# Designing a nanobody against a cyclic nucleotide-binding domain

The target is a cyclic nucleotide-binding domain-containing protein from Gammaproteobacteria, possibly just one domain of it. The site takes in its N-terminal segment, several strands, and neighbouring helices and loops. The binder is a 126-residue nanobody, numbered sequentially along its chain.

Target sequence: NIIKTKKPIQKVQTLFKAGHELKSLYAILSGTIKSYTITEQGDEQITGFHLAGDLVGFDAIGTGLHPSFAQALETSMVCEIPFETLDDLSGKMPNMRKQ

Starting nanobody: QVQLQESGGGLVQAGGSLRLSCAASGNTSSILLRGWYRQAPGKERELVASITRSGITLYADSVKGRFTISRDNAKNTVYLQMNSLKPEDTAVYYCAAFALVPVDPEEGLYEAYFYWGQGTQVTVSS

Co-folded model of the target and the binder:
Amino acid sequence: NIIKTKKPIQKVQTLFKAGHELKSLYAILSGTIKSYTITEQGDEQITGFHLAGDLVGFDAIGTGLHPSFAQALETSMVCEIPFETLDDLSGKMPNMRKQ
Amino acid sequence: QVQLQESGGGLVQAGGSLRLSCAASGNTSSILLRGWYRQAPGKERELVASITRSGITLYADSVKGRFTISRDNAKNTVYLQMNSLKPEDTAVYYCAAFALVPVDPEEGLYEAYFYWGQGTQVTVSS
């Protein structure tokens, strides 16, 4: 399948936020994305740094909700992959669709 | 094109361990995600574990704490270390890879591929 979605993300912009629905996964084409959670006290807890060639958002598969934030640390370019497209390509991923 | 080759399946007693390997060849630089799926008789294929290029892992609830996915980038190989095996882990295990291949990157045009290996049988006897 052909995907035509190349999306610039500016420094400090988010790809997704904790608690939001899984709609898309993001392949990082360039730049750096930080993933993190926020504690009840308001503190950031970094869960990862993601570079070109990484796929982010996959951690929402089990619940259907993102458990973390994903924020650009620098101007970045991503390819947005609708989850439905990935699900179709894999030929059905029941455990990956836990909602 | 990506080719995937599994190895390491076999017969093992409950409580035992087994390590599966999956070597990738071809256009491996296009791979964003590697993983293992399994299919037991009469059941649908299910995700067991996946790993991103940066090493972020995801596990099915049924295998957490018992299975570990890892990779050796120099060999373009991912591994599934399976410990504390149970009879319900009996299945054909498939290696998988998800790739994005540029068609016209200036126009943001990519082609998505999902590749499968041929499968390796794992049988856990009680």

Every structure and every effect on binding described here comes from computation, not experiment.

## 1. S54->G

Problem: Should S54->G, in the binder's CDR2, be a priority when choosing binders to make?

Solution: There is no particular reason, as predicted binding is about unchanged. S54 hydrogen-bonds to target D54 through both side chain and backbone. Glycine keeps the backbone bond, so the hydroxyl appears dispensable in this setting. The starting design stays.

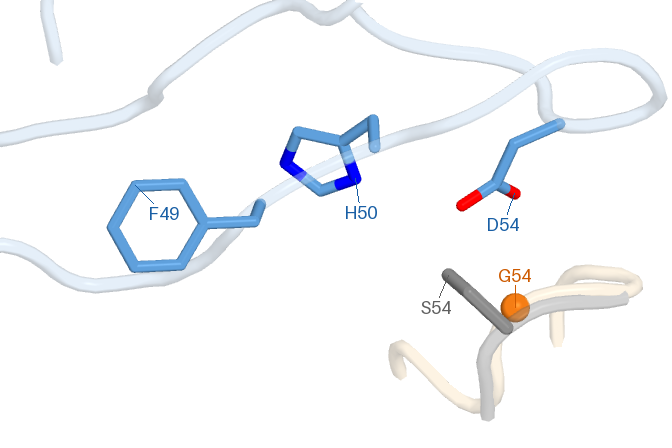
S54->G near target F49, H50 and D54, with the old side chain gray, the new one orange and target residues blue. These views use one predicted model apiece and draw its polar contacts as dashes; only those that persist from model to model count as bonds in the text.

## 2. Y110->T

Problem: What is the expected binding outcome of Y110->T in CDR3?

Solution: Binding is probably diminished. Y110 pairs its backbone with target I3 and lays its ring against target L29. The mutant cannot be placed reliably, so its contacts are unknown, but threonine may be too short to cover that hydrophobic spot. Tyrosine stays.

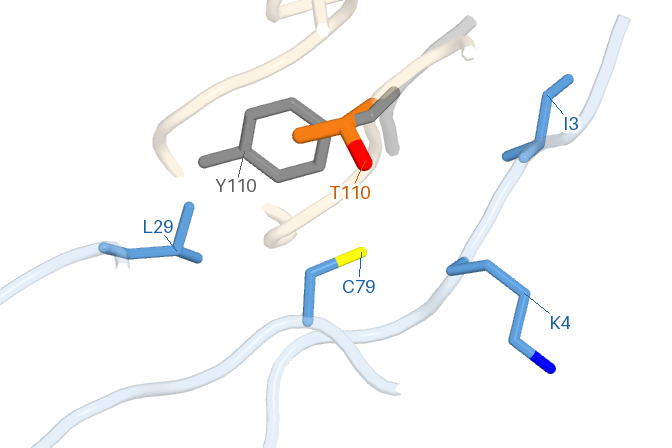
Y110->T beside target I3, K4, L29 and C79.

## 3. S50->Y and F114->M

Problem: With S50->Y in CDR2 and F114->M in CDR3, is predicted binding tighter, looser or the same?

Solution: It is predicted to be much tighter. S50 only grazes target F58, whereas tyrosine reaches target I61 and L86. Methionine keeps F114's contacts with target L89 and S90 but gives up L86. Elsewhere, binder Y37, L58 and F98 gain contacts, while L33 and A112 lose some.

The tyrosine plausibly fills vacant hydrophobic space, but neither replacement is tested alone, so they share the credit. Both are carried forward.

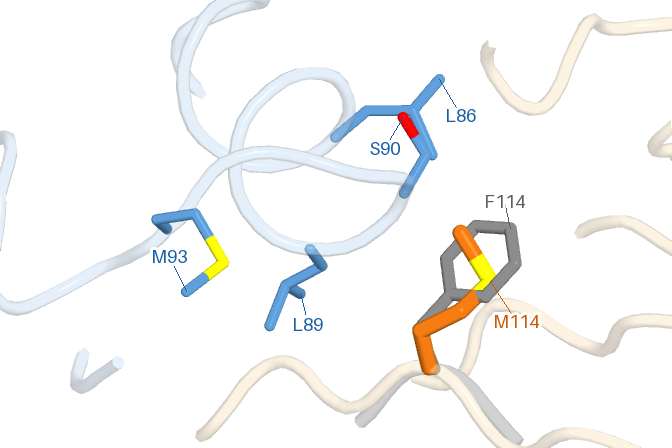
F114->M among target L86, L89, S90 and M93.

## 4. G108->F

Problem: Can G108->F in CDR3 be expected to out-bind the best design so far?

Solution: No, the prediction is a tie. Glycine only brushes the target's N-terminal segment. Phenylalanine lies against target T5 and M77 and pairs its backbone with T5, but binder P105 loses its hydrogen bond to target K6. The changes may cancel, and glycine is retained.

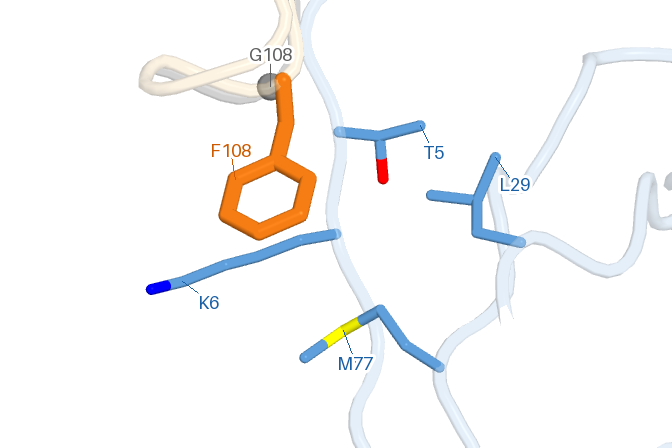
G108->F near target T5, K6, L29 and M77.

## 5. T52->H

Problem: Does T52->H in CDR2 improve predicted binding?

Solution: No, predicted binding is far worse. Threonine rests against target F58. Histidine also reaches target D54 and L55, hydrogen-bonding to the L55 backbone. However, binder R53 loses contact with target G53, and binder S54 loses its side-chain bond to target D54. The ring probably crowds its neighbours out of position, and it is not kept.

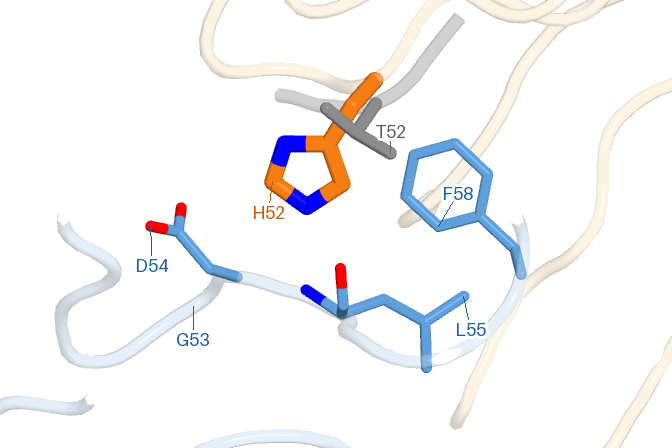
T52->H beside target G53, D54, L55 and F58.

## 6. L32->N and A112->I

Problem: Is the mutant with L32->N in CDR1 and A112->I in CDR3 predicted to be the better binder?

Solution: No, it is predicted to be far worse. Before the change, L32 covers target A27, G53 and L55, and A112 pairs its backbone with target N1. The mutant has no dependable modelled position. Polar asparagine may suit that greasy patch poorly, or branched isoleucine may fit badly; the two effects cannot be separated. Both are dropped.

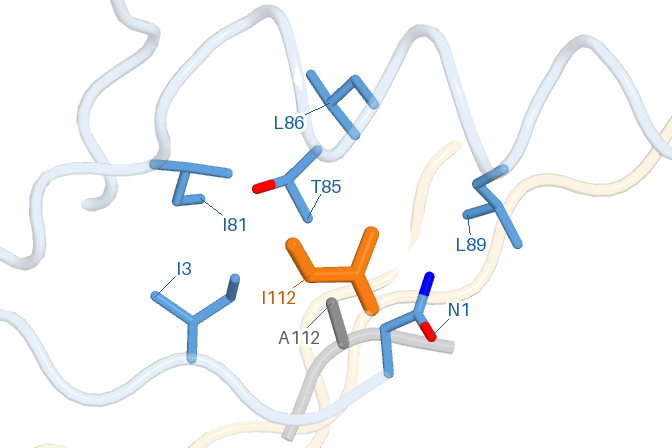
A112->I near target N1, I3, I81, T85, L86 and L89.

## 7. Y110->F

Problem: Does Y110->F in CDR3 deserve priority for synthesis?

Solution: Not especially, since expected binding is about the same. Phenylalanine preserves the backbone pairing with target I3 and the ring contacts with target L29 and C79, with some contacts rearranged elsewhere. Set beside the threonine mutant, this suggests the ring matters more than the hydroxyl. Y110 remains.

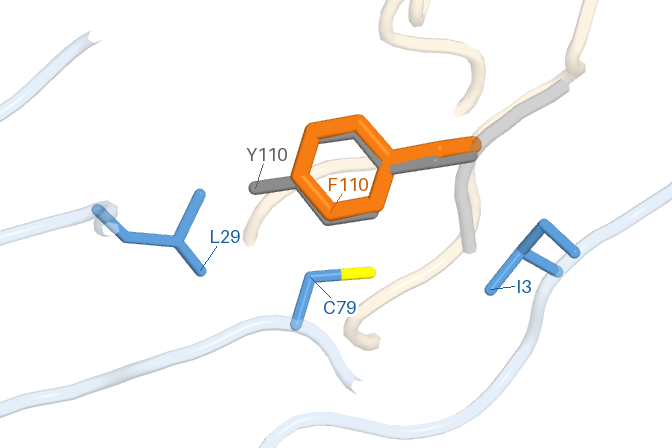
Y110->F beside target I3, L29 and C79.

## 8. A112->L

Problem: What should we expect of binding after A112->L in CDR3?

Solution: It is probably unchanged. Leucine keeps the backbone bond to target N1 and adds contact with target I81 and L89. Meanwhile, binder F98 and L100 lose I81, and binder Y50 trades target L86 for F58. Leucine seems to take over surface that was already covered, so alanine stays.

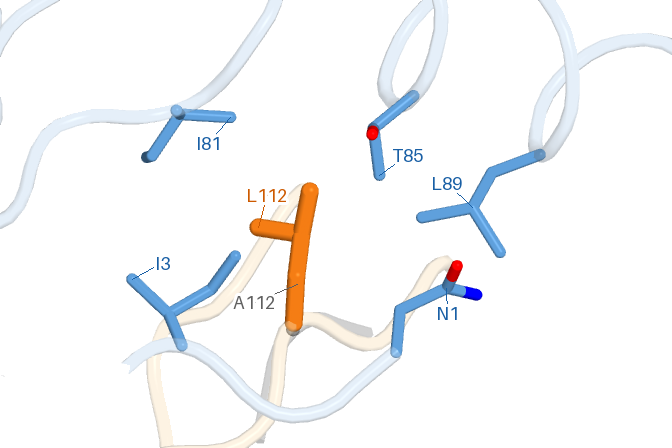
A112->L among target N1, I3, I81, T85 and L89.

## 9. A112->P

Problem: What is the verdict on A112->P in CDR3: tighter, looser or the same predicted binding?

Solution: The prediction is tighter. Proline, which has no backbone NH, gives up alanine's bond to target N1 and nestles against target I3 and T85. Binder L109 gains contact with target I2, and binder R53 bonds to the target G53 backbone, although binder R45 and P105 lose hydrogen bonds. The compact ring may stiffen CDR3 in a useful shape. This mutant becomes the best design so far.

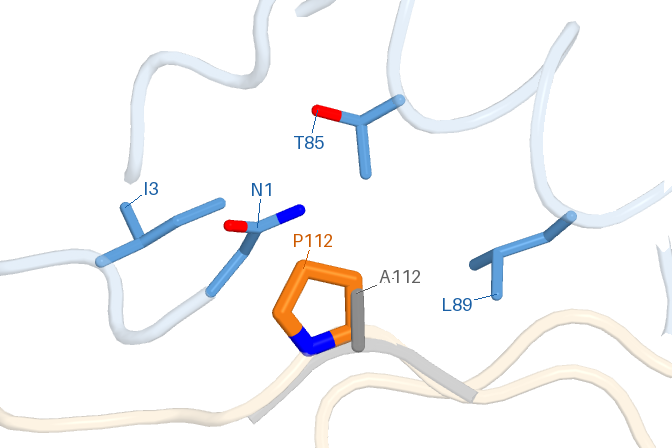
A112->P near target N1, I3, T85 and L89.

## 10. L33->P

Problem: Can L33->P in CDR1 out-bind the best design so far in the prediction?

Solution: No, it falls far short. Leucine touches target L55, F58 and L86, while proline merely skims G53, D54 and L55. The binder shifts, and its L32 comes away from target A27, G53 and L55. New contacts from binder L47 and I56 do not compensate. Proline probably lacks the reach and may distort the loop. Leucine stays.

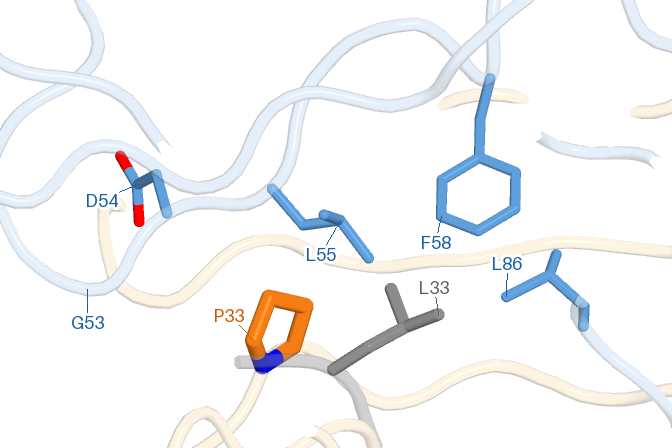
L33->P near target G53, D54, L55, F58 and L86.

## 11. Y113->W and M114->L

Problem: Do Y113->W and M114->L, both in CDR3, raise predicted binding?

Solution: No, predicted binding drops sharply. Y113 has only a glancing contact with target L89, and tryptophan instead meets target R97. Leucine keeps methionine's contact with L89 but loses target S90, while binder W116 gains target M96. These modest changes do not explain so large a drop, and neither replacement can be singled out. Both are discarded.

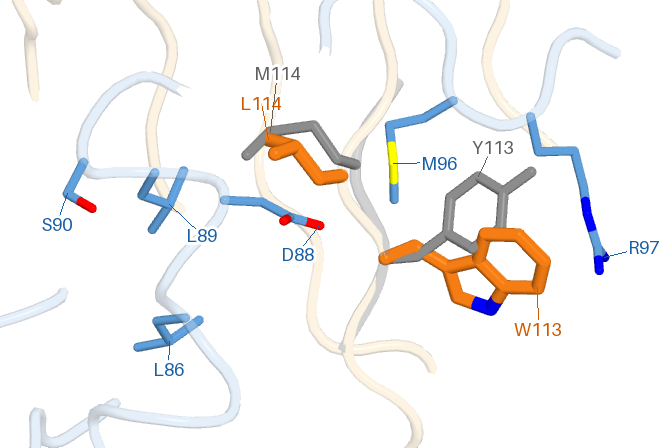
Y113->W and M114->L near target L86, L89, S90, M96 and R97.

## 12. L33->I

Problem: Is the L33->I mutant, in CDR1, predicted to be the better binder?

Solution: No, it is predicted to be much worse. Isoleucine still touches target L55 and F58 but misses L86. The binder shifts again, with L32 losing target A27 and L55, and T52 losing target F58. Since proline also does badly, this position appears to need leucine's shape as well as its hydrophobicity. L33 is retained.

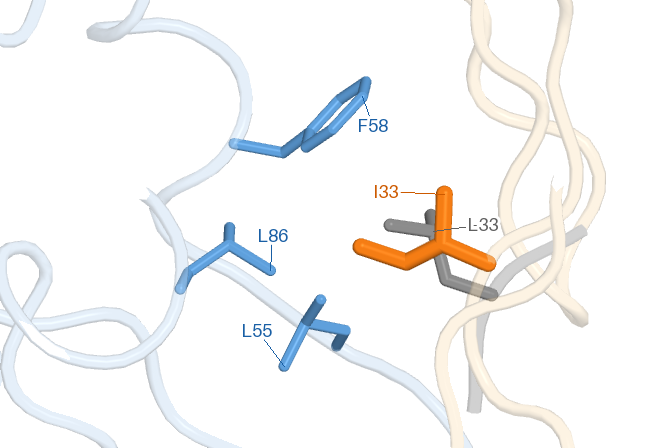
L33->I beside target L55, F58 and L86.

## 13. L100->K

Problem: Should L100->K in CDR3 move up the list of binders to make?

Solution: No, move it down, because predicted binding falls steeply. Leucine sits against target C79 and I81. The mutant's placement is too uncertain to give contacts, but burying a charge against these nonpolar strand residues would likely be costly. Leucine stays.

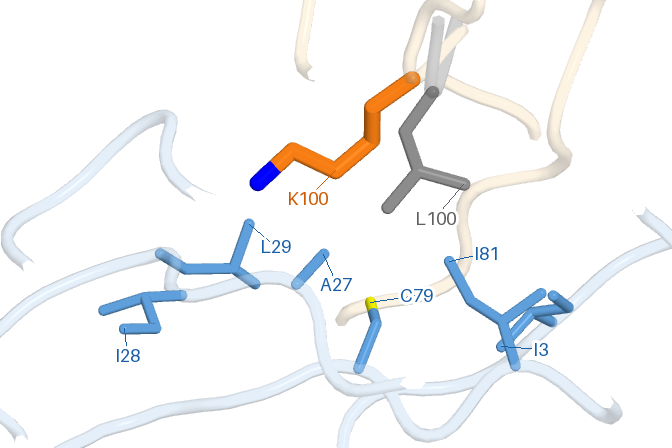
L100->K, laid onto the earlier design's pose, near target I3, A27, L29, C79 and I81.

## 14. R34->M

Problem: What binding outcome is expected from R34->M in CDR1?

Solution: Binding is probably improved. Neither arginine nor methionine touches the target consistently, and the gain at the interface is elsewhere, between binder R45 and target M93. The contacts leave the result largely unexplained, though an indirect effect on the binder's own packing is possible. M34 is carried forward.

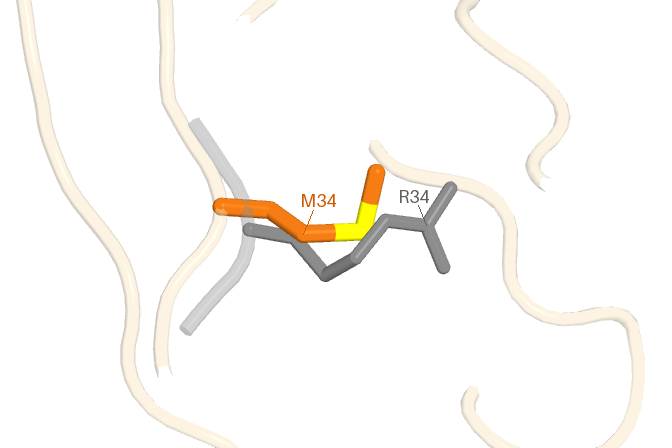
R34->M, with no target residue close enough to be drawn.

## 15. T52->S

Problem: Does T52->S in CDR2 make modelled binding tighter, looser or the same?

Solution: Modelled binding is tighter. Serine keeps the contact with target F58. Nearby, binder Y50 gains target I61, and binder I56 gains target H50 and D59. Removing a methyl group may let CDR2 settle closer, which fits the poor result with bulky histidine. S52 joins the best design so far.

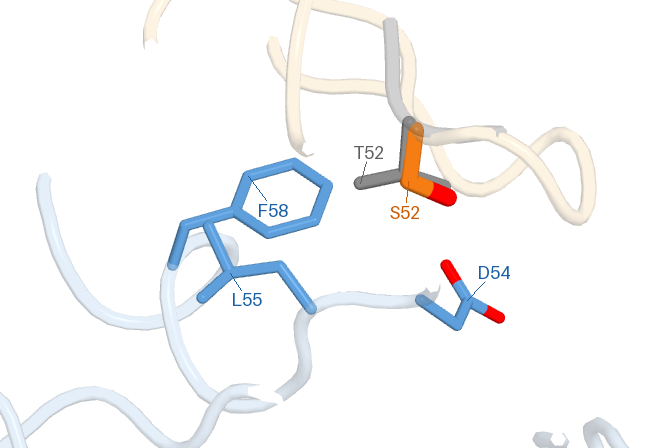
T52->S beside target D54, L55 and F58.

## 16. Y110->W

Problem: Is Y110->W in CDR3 expected to out-bind the best design so far?

Solution: No, they are predicted to tie. Tryptophan keeps the backbone pairing with target I3 and the contact with L29. It also touches target C79 and hydrogen-bonds to T5, which tyrosine simply leans against. Any of the three aromatic side chains seems to serve here, and tyrosine stays.

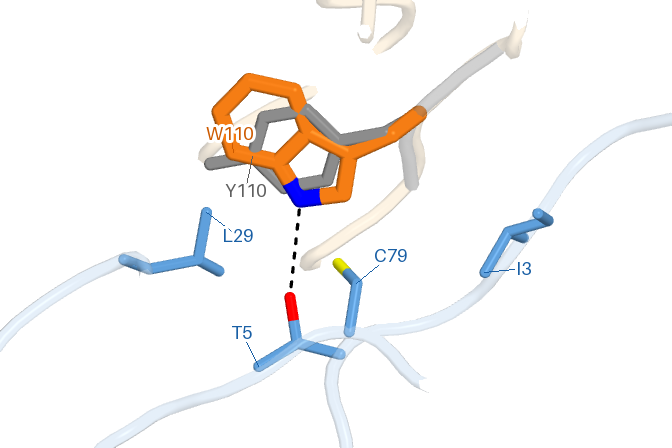
Y110->W near target I3, T5, L29 and C79.

## 17. S54->R

Problem: Does S54->R in CDR2 help predicted binding?

Solution: No, predicted binding is worse. Serine now hydrogen-bonds to target H50 and D54. Arginine exchanges these bonds for a salt bridge and close contact with D54. Binder L32 and R53 also lose target G53, and binder I56 loses target H50. Given that glycine is tolerated earlier, arginine's bulk is the likely problem, despite its complementary charge. Serine is retained.

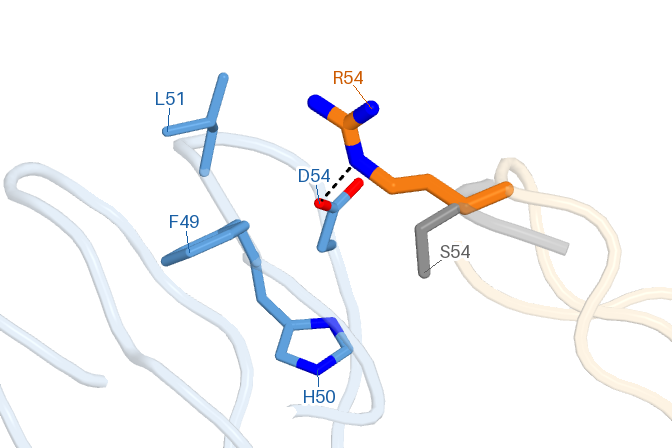
S54->R near target F49, H50, L51 and D54.

## The final design

The best design overall is mutant 15, which carries R34->M, S50->Y, T52->S, A112->P and F114->M. Its modelled interface is confident, and it is predicted to bind far better than the starting nanobody.

Final sequence: QVQLQESGGGLVQAGGSLRLSCAASGNTSSILLMGWYRQAPGKERELVAYISRSGITLYADSVKGRFTISRDNAKNTVYLQMNSLKPEDTAVYYCAAFALVPVDPEEGLYEPYMYWGQGTQVTVSS

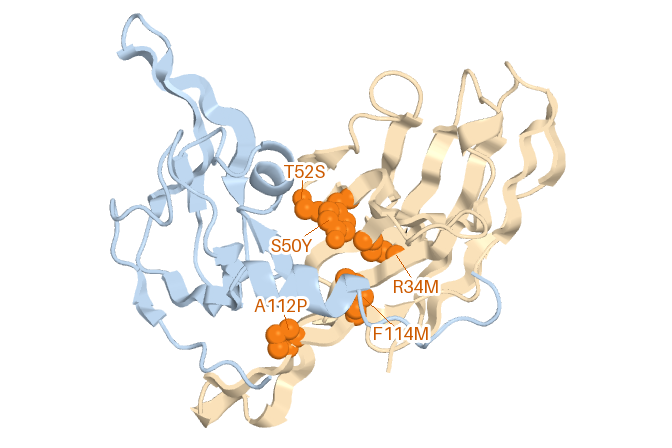
The final complex, with the target pale blue, the binder pale orange and side chains that differ from the start as orange spheres.

## What this target wants

The predictions favor hydrophobic cover over target L55, F58, I61, C79, I81, L86 and L89, supplied by binder L32, L33, Y50, L58, F98, L100 and M114. Leucine is preferred at 33 and 100, while Y50 and M114 are supported as a pair.

Along the target's N-terminal segment, they favor CDR3 backbone pairing with I3 and T5, an aromatic ring at binder 110 over target L29, and proline at 112. In CDR2, they favor small residues at 52 and 54, close to target H50, D54 and F58. Methionine is preferred to arginine at binder 34, for unclear reasons.

They disfavor bulk at binder 52 and 54, proline or isoleucine at 33, lysine at 100 and threonine at 110, as well as the pairs N32 with I112 and W113 with L114. An added contact or salt bridge offers little predicted benefit when neighbouring residues lose their own hold on the target.